# Minibinder design against a bacterial DNA ligase D 3'-phosphoesterase domain-containing protein

Target sequence: MNPLQEYTRKRNFRVTSEPKARILKKTKSKPLIFVVQEHHASHLHYDFRLELDGVLKSWAVPKGPSTTPGEKRLAVEVEDHPLGYAEFHGDIPEGEYGAGHVEIWDHGTWLSNGDPHDGLEKGHLEFTLKGSRLQGDWMLIRTRFSGKKAQWLLIKRSKPAELARTSSNLTHPEKILFTAEEPKKKRRRS

Starting binder sequence: QKTLEEYIQIAEKYDEEGGFVEMILVLQEAYDAGYSAEELKERAIEIARRYGNEDNVEILEQL

This is the structural model for those sequences.
Amino acid sequence: MNPLQEYTRKRNFRVTSEPKARILKKTKSKPLIFVVQEHHASHLHYDFRLELDGVLKSWAVPKGPSTTPGEKRLAVEVEDHPLGYAEFHGDIPEGEYGAGHVEIWDHGTWLSNGDPHDGLEKGHLEFTLKGSRLQGDWMLIRTRFSGKKAQWLLIKRSKPAELARTSSNLTHPEKILFTAEEPKKKRRRS
Amino acid sequence: QKTLEEYIQIAEKYDEEGGFVEMILVLQEAYDAGYSAEELKERAIEIARRYGNEDNVEILEQL
């Protein structure tokens, strides 16, 4: 199956300067890239893209990625993009899918924690980003119980070494170790 | 097979402890077991409101 079929179907390459659908082969030794593109369309949103299998796995993130650990950002899965799209910036003409202006907001490499194909299939992908703005450990969690849409959550994690070592990870046992404040306020924080 | 209420009790415990991701994963297990997506979403929102997790309420309402 052509992974870029949907990308191609949505675009008229006689009018857009977006890259044509091409699967670019890279050597297995090269790091996988990620990109975040800031898209000024009818509504501002961010496109979060991870290279895998010669394409860019892609999500629309309306509020953009958050660097605050534990903050959840909606990430709506969209069609795979050609690898060359990682360098795209500029205008998409009126009348075209995604009409507006695209800027590269962040760029770097990513590394999956475990098999990324399994993570994407199961809807639980953990990974590390090495970008200019986005760094550290992250996860994408698919929320199938919300209906028919392939909606995910993009979340920055606390340091994974502490989470991996004990049952006392930062999201659970740190609640007990915080100050002895009233439960209502502690429910919000820990 | 767990009942719906057993799934919800586990999800509630995770949300109370600040484990939003774990709560989501448990609710996905319940969905895979055949329980209604609409009911699971409604219950998740109720839990988040009960524990004052307003950020979780906001994100759950967008789903």
């Amino acid at each position: 199956m052509n992974p870029l079929q949907e990308y191609t179907r949505k675009r008229n390459f006689r009018v857009t300067s977006e890259p044509k659908a091409r699967i670019l082969k890279k050597t297995k030794s090269k790091p996988l890239i990620f990109v975040v593109q800031e898209h000024h369309a009818s509504h501002l949103h961010y496109d979060f893209r991870l290279e895998l299998d010669g394409v860019l796995k892609s999500w629309a993130v309306p509020k953009g990625p958050s660097t605050t650990p534990g903050e959840k950002r909606l990430a709506v899965e969209v069609e795979d993009h050609p690898l060359g799209y990682a360098e795209f910036h500029g205008d998409i003409p009126e009348g075209e899918y995604g009409a507006g202006h695209v800027e590269i907001w962040d760029h770097g490499t990513w590394l999956s924690n475990g098999d990324p194909h399994d993570g994407l299939e199961k809807g639980h992908l953990e990974f590390t980003l090495k970008g200019s703005r986005l760094q550290g450990d992250w996860m994408l969690i698919r929320t199938r119980f919300s209906g028919k849409k392939a909606q995910w959550l993009l979340i920055k994690r606390s340091k994974p070494a502490e989470l991996a070592r004990t049952s006392s990870n930062l999201t659970h046992p740190e609640k007990i170790l915080f100050t002895a404040e009233e439960p209502k306020k502690k429910r919000r924080r820990s | 097979q767990k009942t719906l209420e057993e799934y919800i009790q586990i999800a509630e415990k995770y949300d109370e402890e600040g484990g939003f991701v774990e709560m989501i994963l448990v609710l996905q297990e319940a969905y895979d077991a055949g329980y209604s997506a609409e009911e699971l979403k409604e219950r998740a929102i109720e839990i988040a409101r009960r524990y004052g997790n307003e950020d979780n309420v906001e994100i759950l309402e967008q789903l």

All structures and outcomes described here were predicted computationally and assessed at the binding interface; none was measured.

## 1. L40F and I59F

With L40F in helix 3 and I59F in helix 4, the binder was predicted to bind worse than the starting sequence. Both mutations replaced aliphatic side chains with larger rings, but neither design could be placed reliably on the target, so contacts offered no explanation. The starting design remained the parent sequence.

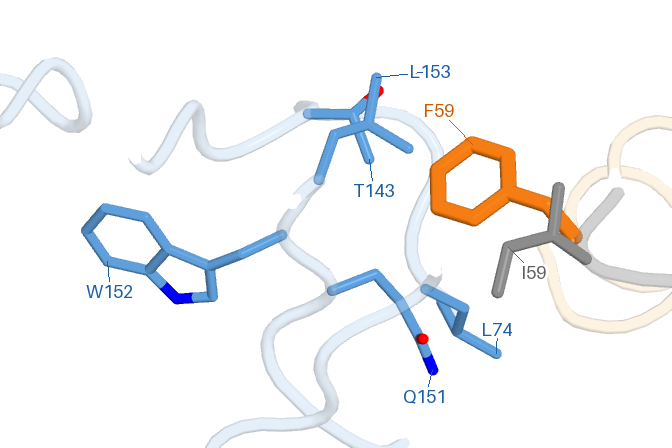
I59F near target L74, T143 and L153, with the old binder overlaid on the new pose (old side chain gray, new orange, target residues blue). The close-ups each come from a single predicted structure, whose polar contacts are dashed; some don't hold up in repeat predictions, and the text doesn't count them.

## 2. E17I and I24T

Pairing E17I in helix 1 with I24T in helix 2 left predicted binding about the same. One position became more hydrophobic and the other more polar, while the binding mode stayed uncertain. Neither mutation was kept.

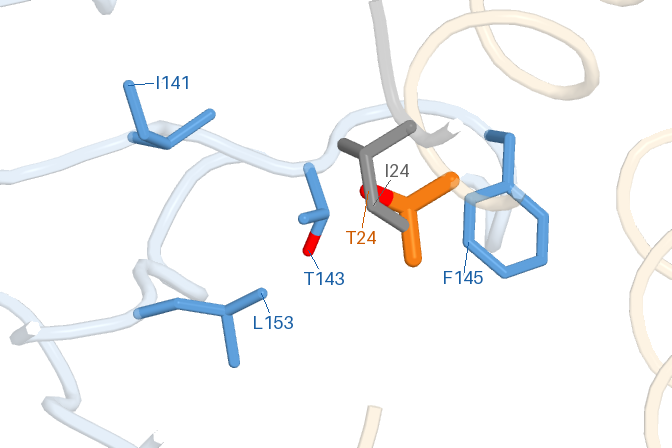
I24T beside target I141, T143, F145 and L153.

## 3. V21F

V21F, in helix 2, underperformed in silico and was dropped. The side chain grew considerably, but without a trustworthy pose for either design, the loss could not be traced to a contact.

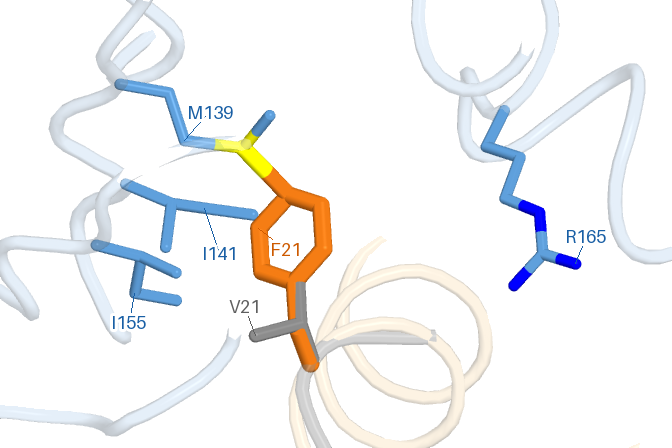
V21F near target M139, I141 and I155, with the old binder overlaid on the new pose.

## 4. Q28Y and Y31E

The helix 2 mutations Q28Y and Y31E gave a design predicted to bind worse. They moved an aromatic ring about one turn along the helix and added a negative charge. Placement was still unresolved, leaving the cause unknown, and the parent sequence stood.

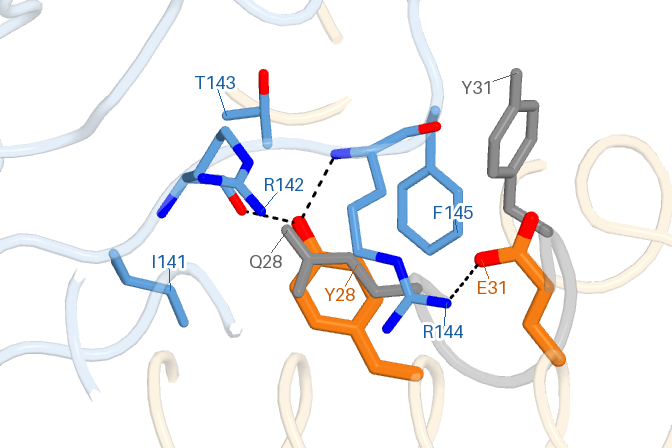
Q28Y and Y31E alongside target I141 through F145.

## 5. K2L and N56D

Together, K2L in the N-terminal loop and N56D in helix 4 outperformed the parent sequence in silico. A well-defined pose emerged, in which binder L2 rested against target T171 and binder D56 formed a salt bridge with target K72.

Aspartate is close to asparagine in size but supplies a charge complementary to lysine, while leucine offers nonpolar surface. Either could have helped settle the binder, and both were carried forward.

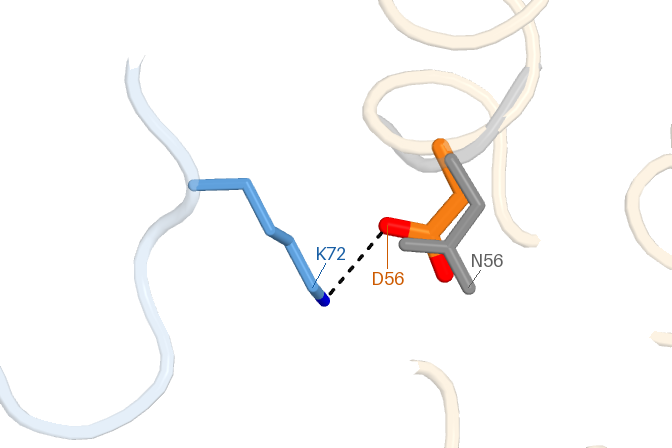
N56D and target K72, with the old binder overlaid on the new pose.

## 6. I10M and L40F

Predicted binding was far worse with I10M in helix 1 and L40F in helix 3. In the parent sequence, I10 lay against target T171 and I176, and L40 against target F145. The variant had no dependable pose and was discarded.

A ring at binder position 40 may have crowded target F145. That would also fit trial 1, although L40F was never tested alone.

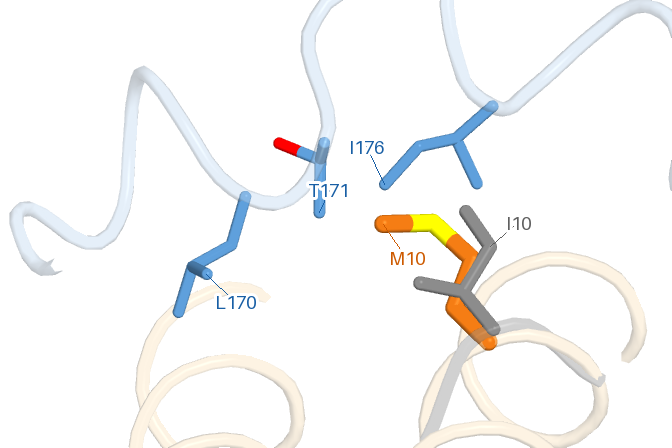
I10M near target L170, T171 and I176, with the variant overlaid on the earlier pose.

## 7. Q9I and L63N

The variant carrying Q9I in helix 1 and L63N at the C-terminus underperformed by a wide margin in silico and was set aside. Binder Q9 had made no consistent target contact, whereas L63 had nestled against target T143, S146 and Q151. After mutation, the binder's placement became uncertain. Losing leucine's nonpolar packing was a plausible cause, though Q9I may have contributed.

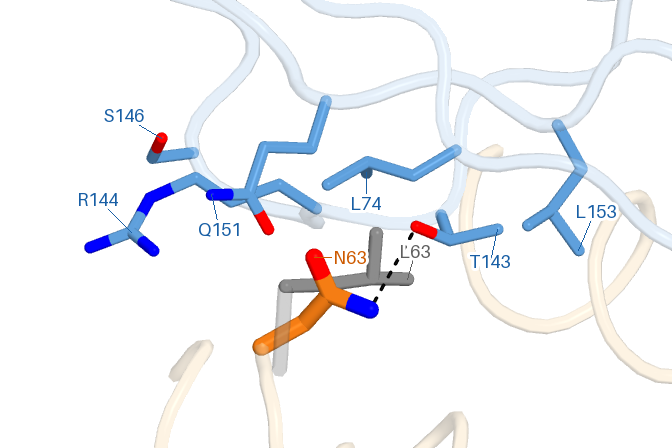
L63N among target T143, S146, Q151 and L153.

## 8. L25H

With L25H alone, in helix 2, the design was predicted to bind far better. Leucine had touched target H124, I141, S167 and L170. Of these, histidine kept only H124, both packing against it and hydrogen bonding to it.

The pose shifted. Binder A37, I59 and L63 gained contacts with target S146, L74 and F145, respectively. Binder I10 and Y14 left target T171 and L170, and binder E22 lost its salt bridge to target R165. A directional hydrogen bond may have favored an orientation that seated helices 3 and 4 better. L25H joined the parent sequence.

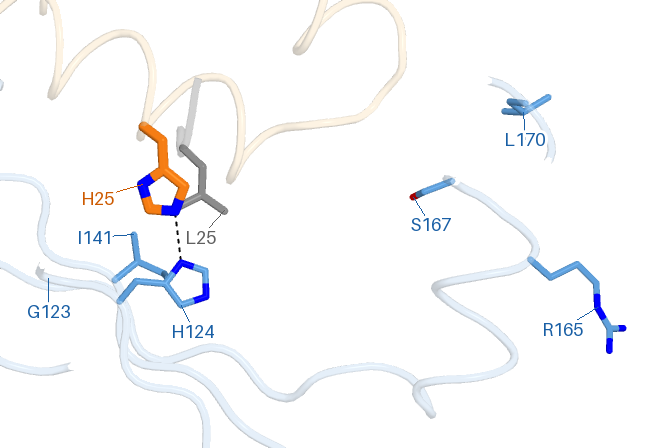
L25H with target H124, I141, S167 and L170.

## 9. L27E

L27E, also in helix 2, made predicted binding far worse and was not retained. Binder L27 had packed against target F145, and the glutamate variant lacked a credible pose. A carboxylate is costly to remove from water, so it was probably a poor partner for that nonpolar ring.

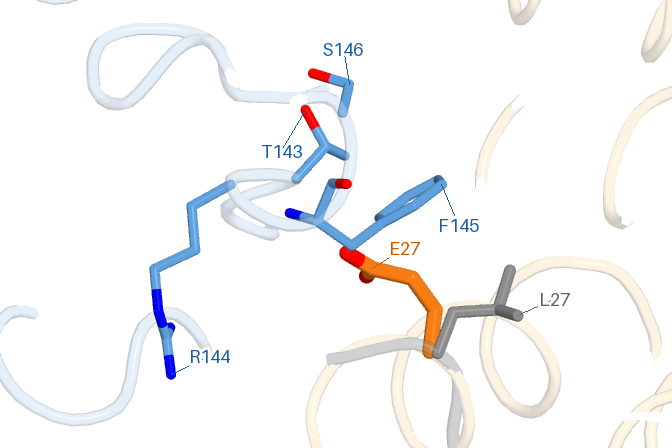
L27E near target T143 through S146, with the variant overlaid on the earlier pose.

## 10. I59V

In helix 4, I59V performed about level with the parent sequence in silico. Isoleucine had contacted target K72, L74 and L153; valine, one carbon smaller, reached K72 and L153 but not L74. The L74 contact therefore seemed dispensable here. I59 stayed.

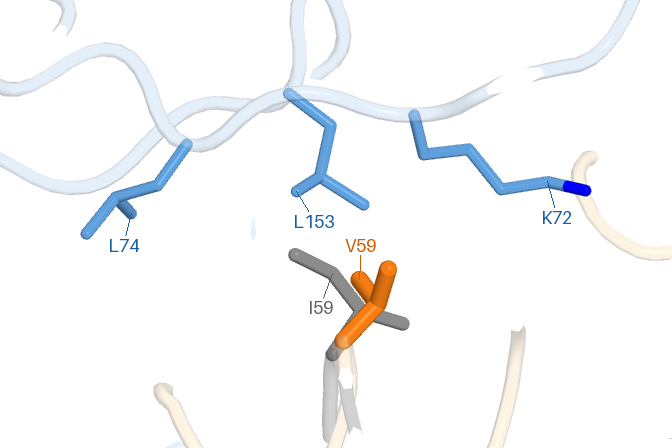
I59V beside target K72, L74 and L153.

## 11. Q62M and L63P

Combining Q62M in helix 4 with the adjacent L63P produced a binder predicted to bind far worse. Binder Q62 had only grazed target K63, L74, K148 and Q151, while L63 had sat against target T143 and F145. The variant could not be positioned reliably and was rejected.

Proline restricts the backbone and lacks leucine's reach. As in trial 7, losing L63 was a likely but unisolated cause.

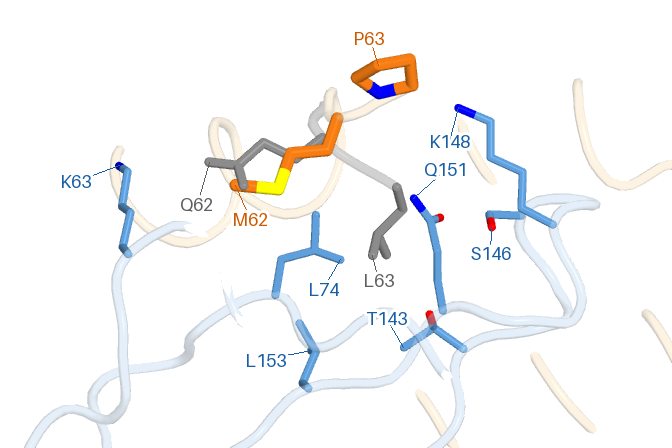
Q62M and L63P near target K63, L74, T143 and Q151, with the variant overlaid on the earlier pose.

## 12. Y31F and A37N

Y31F in helix 2 and A37N in helix 3 together underperformed heavily in silico. Binder Y31 had contacted target R144 and F145, but F31 kept only R144. Binder position 37 traded its contact with target S146 for packing against F145 and hydrogen bonds to the backbone of R144 and F145.

The binder also moved, bringing its L2, Y7 and I10 onto target T171, while its Q28 stopped packing against target F145. The new interactions apparently did not make up for the disturbance around F145. Neither mutation was adopted.

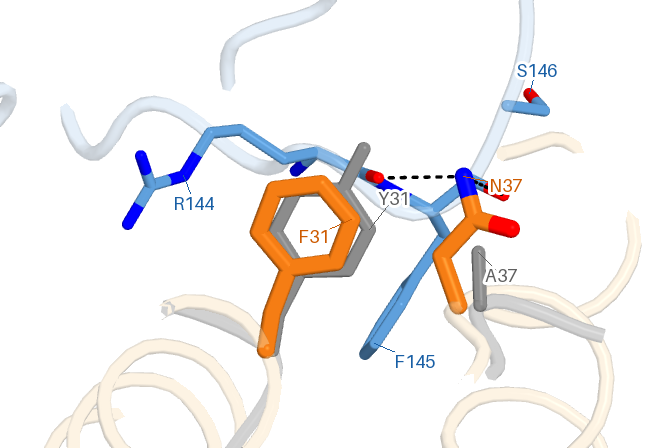
Y31F and A37N near target R144, F145 and S146, with the old binder overlaid on the new pose.

## 13. F20H and Y31V

A design with F20H and Y31V, both in helix 2, was predicted to bind far worse. Binder F20 had lain against target K72 and L153, and Y31 against target R144 and F145. No clear pose survived. Histidine is more polar than phenylalanine and valine much shorter than tyrosine, so either could have weakened the packing. The parent sequence was unchanged.

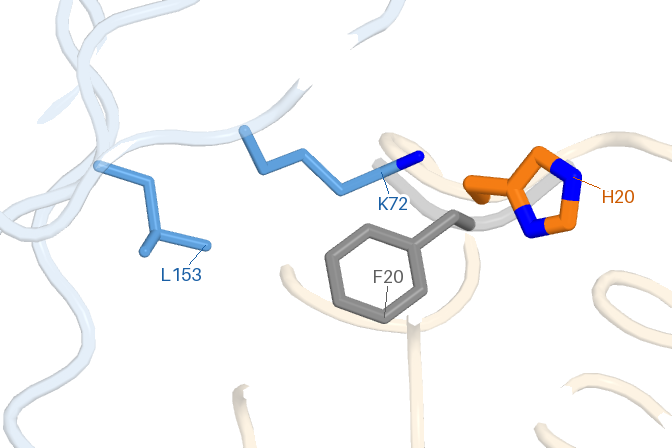
F20H near target K72 and L153, with the variant overlaid on the earlier pose.

## 14. F20P

On its own, F20P greatly underperformed in silico and was discarded. It removed the ring that had met target K72 and L153, and the binding mode became indeterminate. Lost hydrophobic contact would fit both substitutions at this position, although proline may also have distorted helix 2.

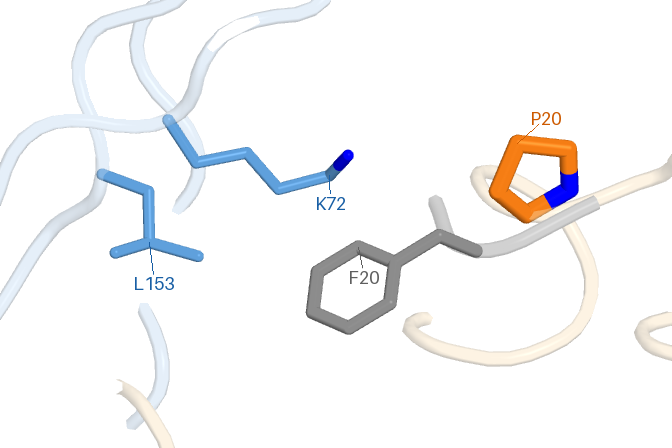
F20P near target K72 and L153, with the variant overlaid on the earlier pose.

## 15. I24V and Q28N

Shortening two helix 2 side chains, through I24V and Q28N, gave far better predicted binding. Binder I24 had touched only target F145; in a shifted pose, V24 also reached I141 and T143. Binder Q28 had packed against target T143, R144 and F145 and hydrogen bonded to the backbone of R144 and F145. N28 kept those bonds and also bonded to the R142 backbone, while packing only against R144.

Binder Y31 and I59 gained contacts with target G147 and R73, respectively. The shorter side chains may have let the helix fit more closely, but their contributions were not separated. Both were kept.

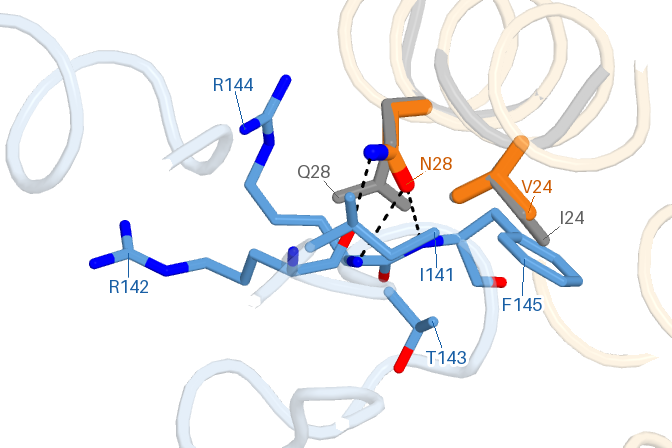
I24V and Q28N along target I141 through F145, with the old binder overlaid on the new pose.

## The resulting design

The best design carried K2L, I24V, L25H, Q28N and N56D. It had a confidently modelled interface and was predicted to bind far better than the start.

Final binder sequence: QLTLEEYIQIAEKYDEEGGFVEMVHVLNEAYDAGYSAEELKERAIEIARRYGNEDDVEILEQL

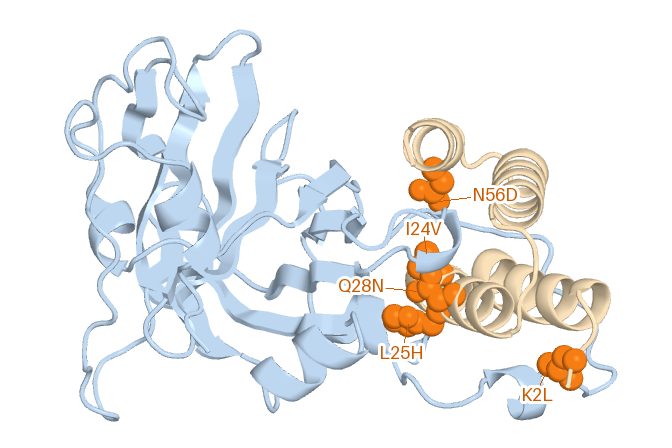
The whole final complex, with the target pale blue, the binder pale orange and side chains that differ from the start as orange spheres.

## What this target wants from a binder

The predictions favored nonpolar packing around target F145, supplied by binder V24, L27, Y31, L40, A44 and L63. They also favored hydrophobic cover for target K72 and L153, with an aromatic ring at binder position 20 and isoleucine or valine at 59. Binder V21 extended the packing to target M139 and I141, and binder Y14 to target L177.

The favored polar side chains had specific partners: binder H25 hydrogen bonded to target H124, binder N28 to the target backbone at R142, R144 and F145, and acidic binder D56 paired with target K72. Of these, only H25 was tested alone. Binder D32 and E58, never varied, formed salt bridges with target R144 and K63.

The predictions argued most directly against glutamate at binder position 27, proline at 20 and phenylalanine at 21. On evidence from paired mutations only, they also disfavored replacing Y31 or L63 and enlarging L40 to phenylalanine.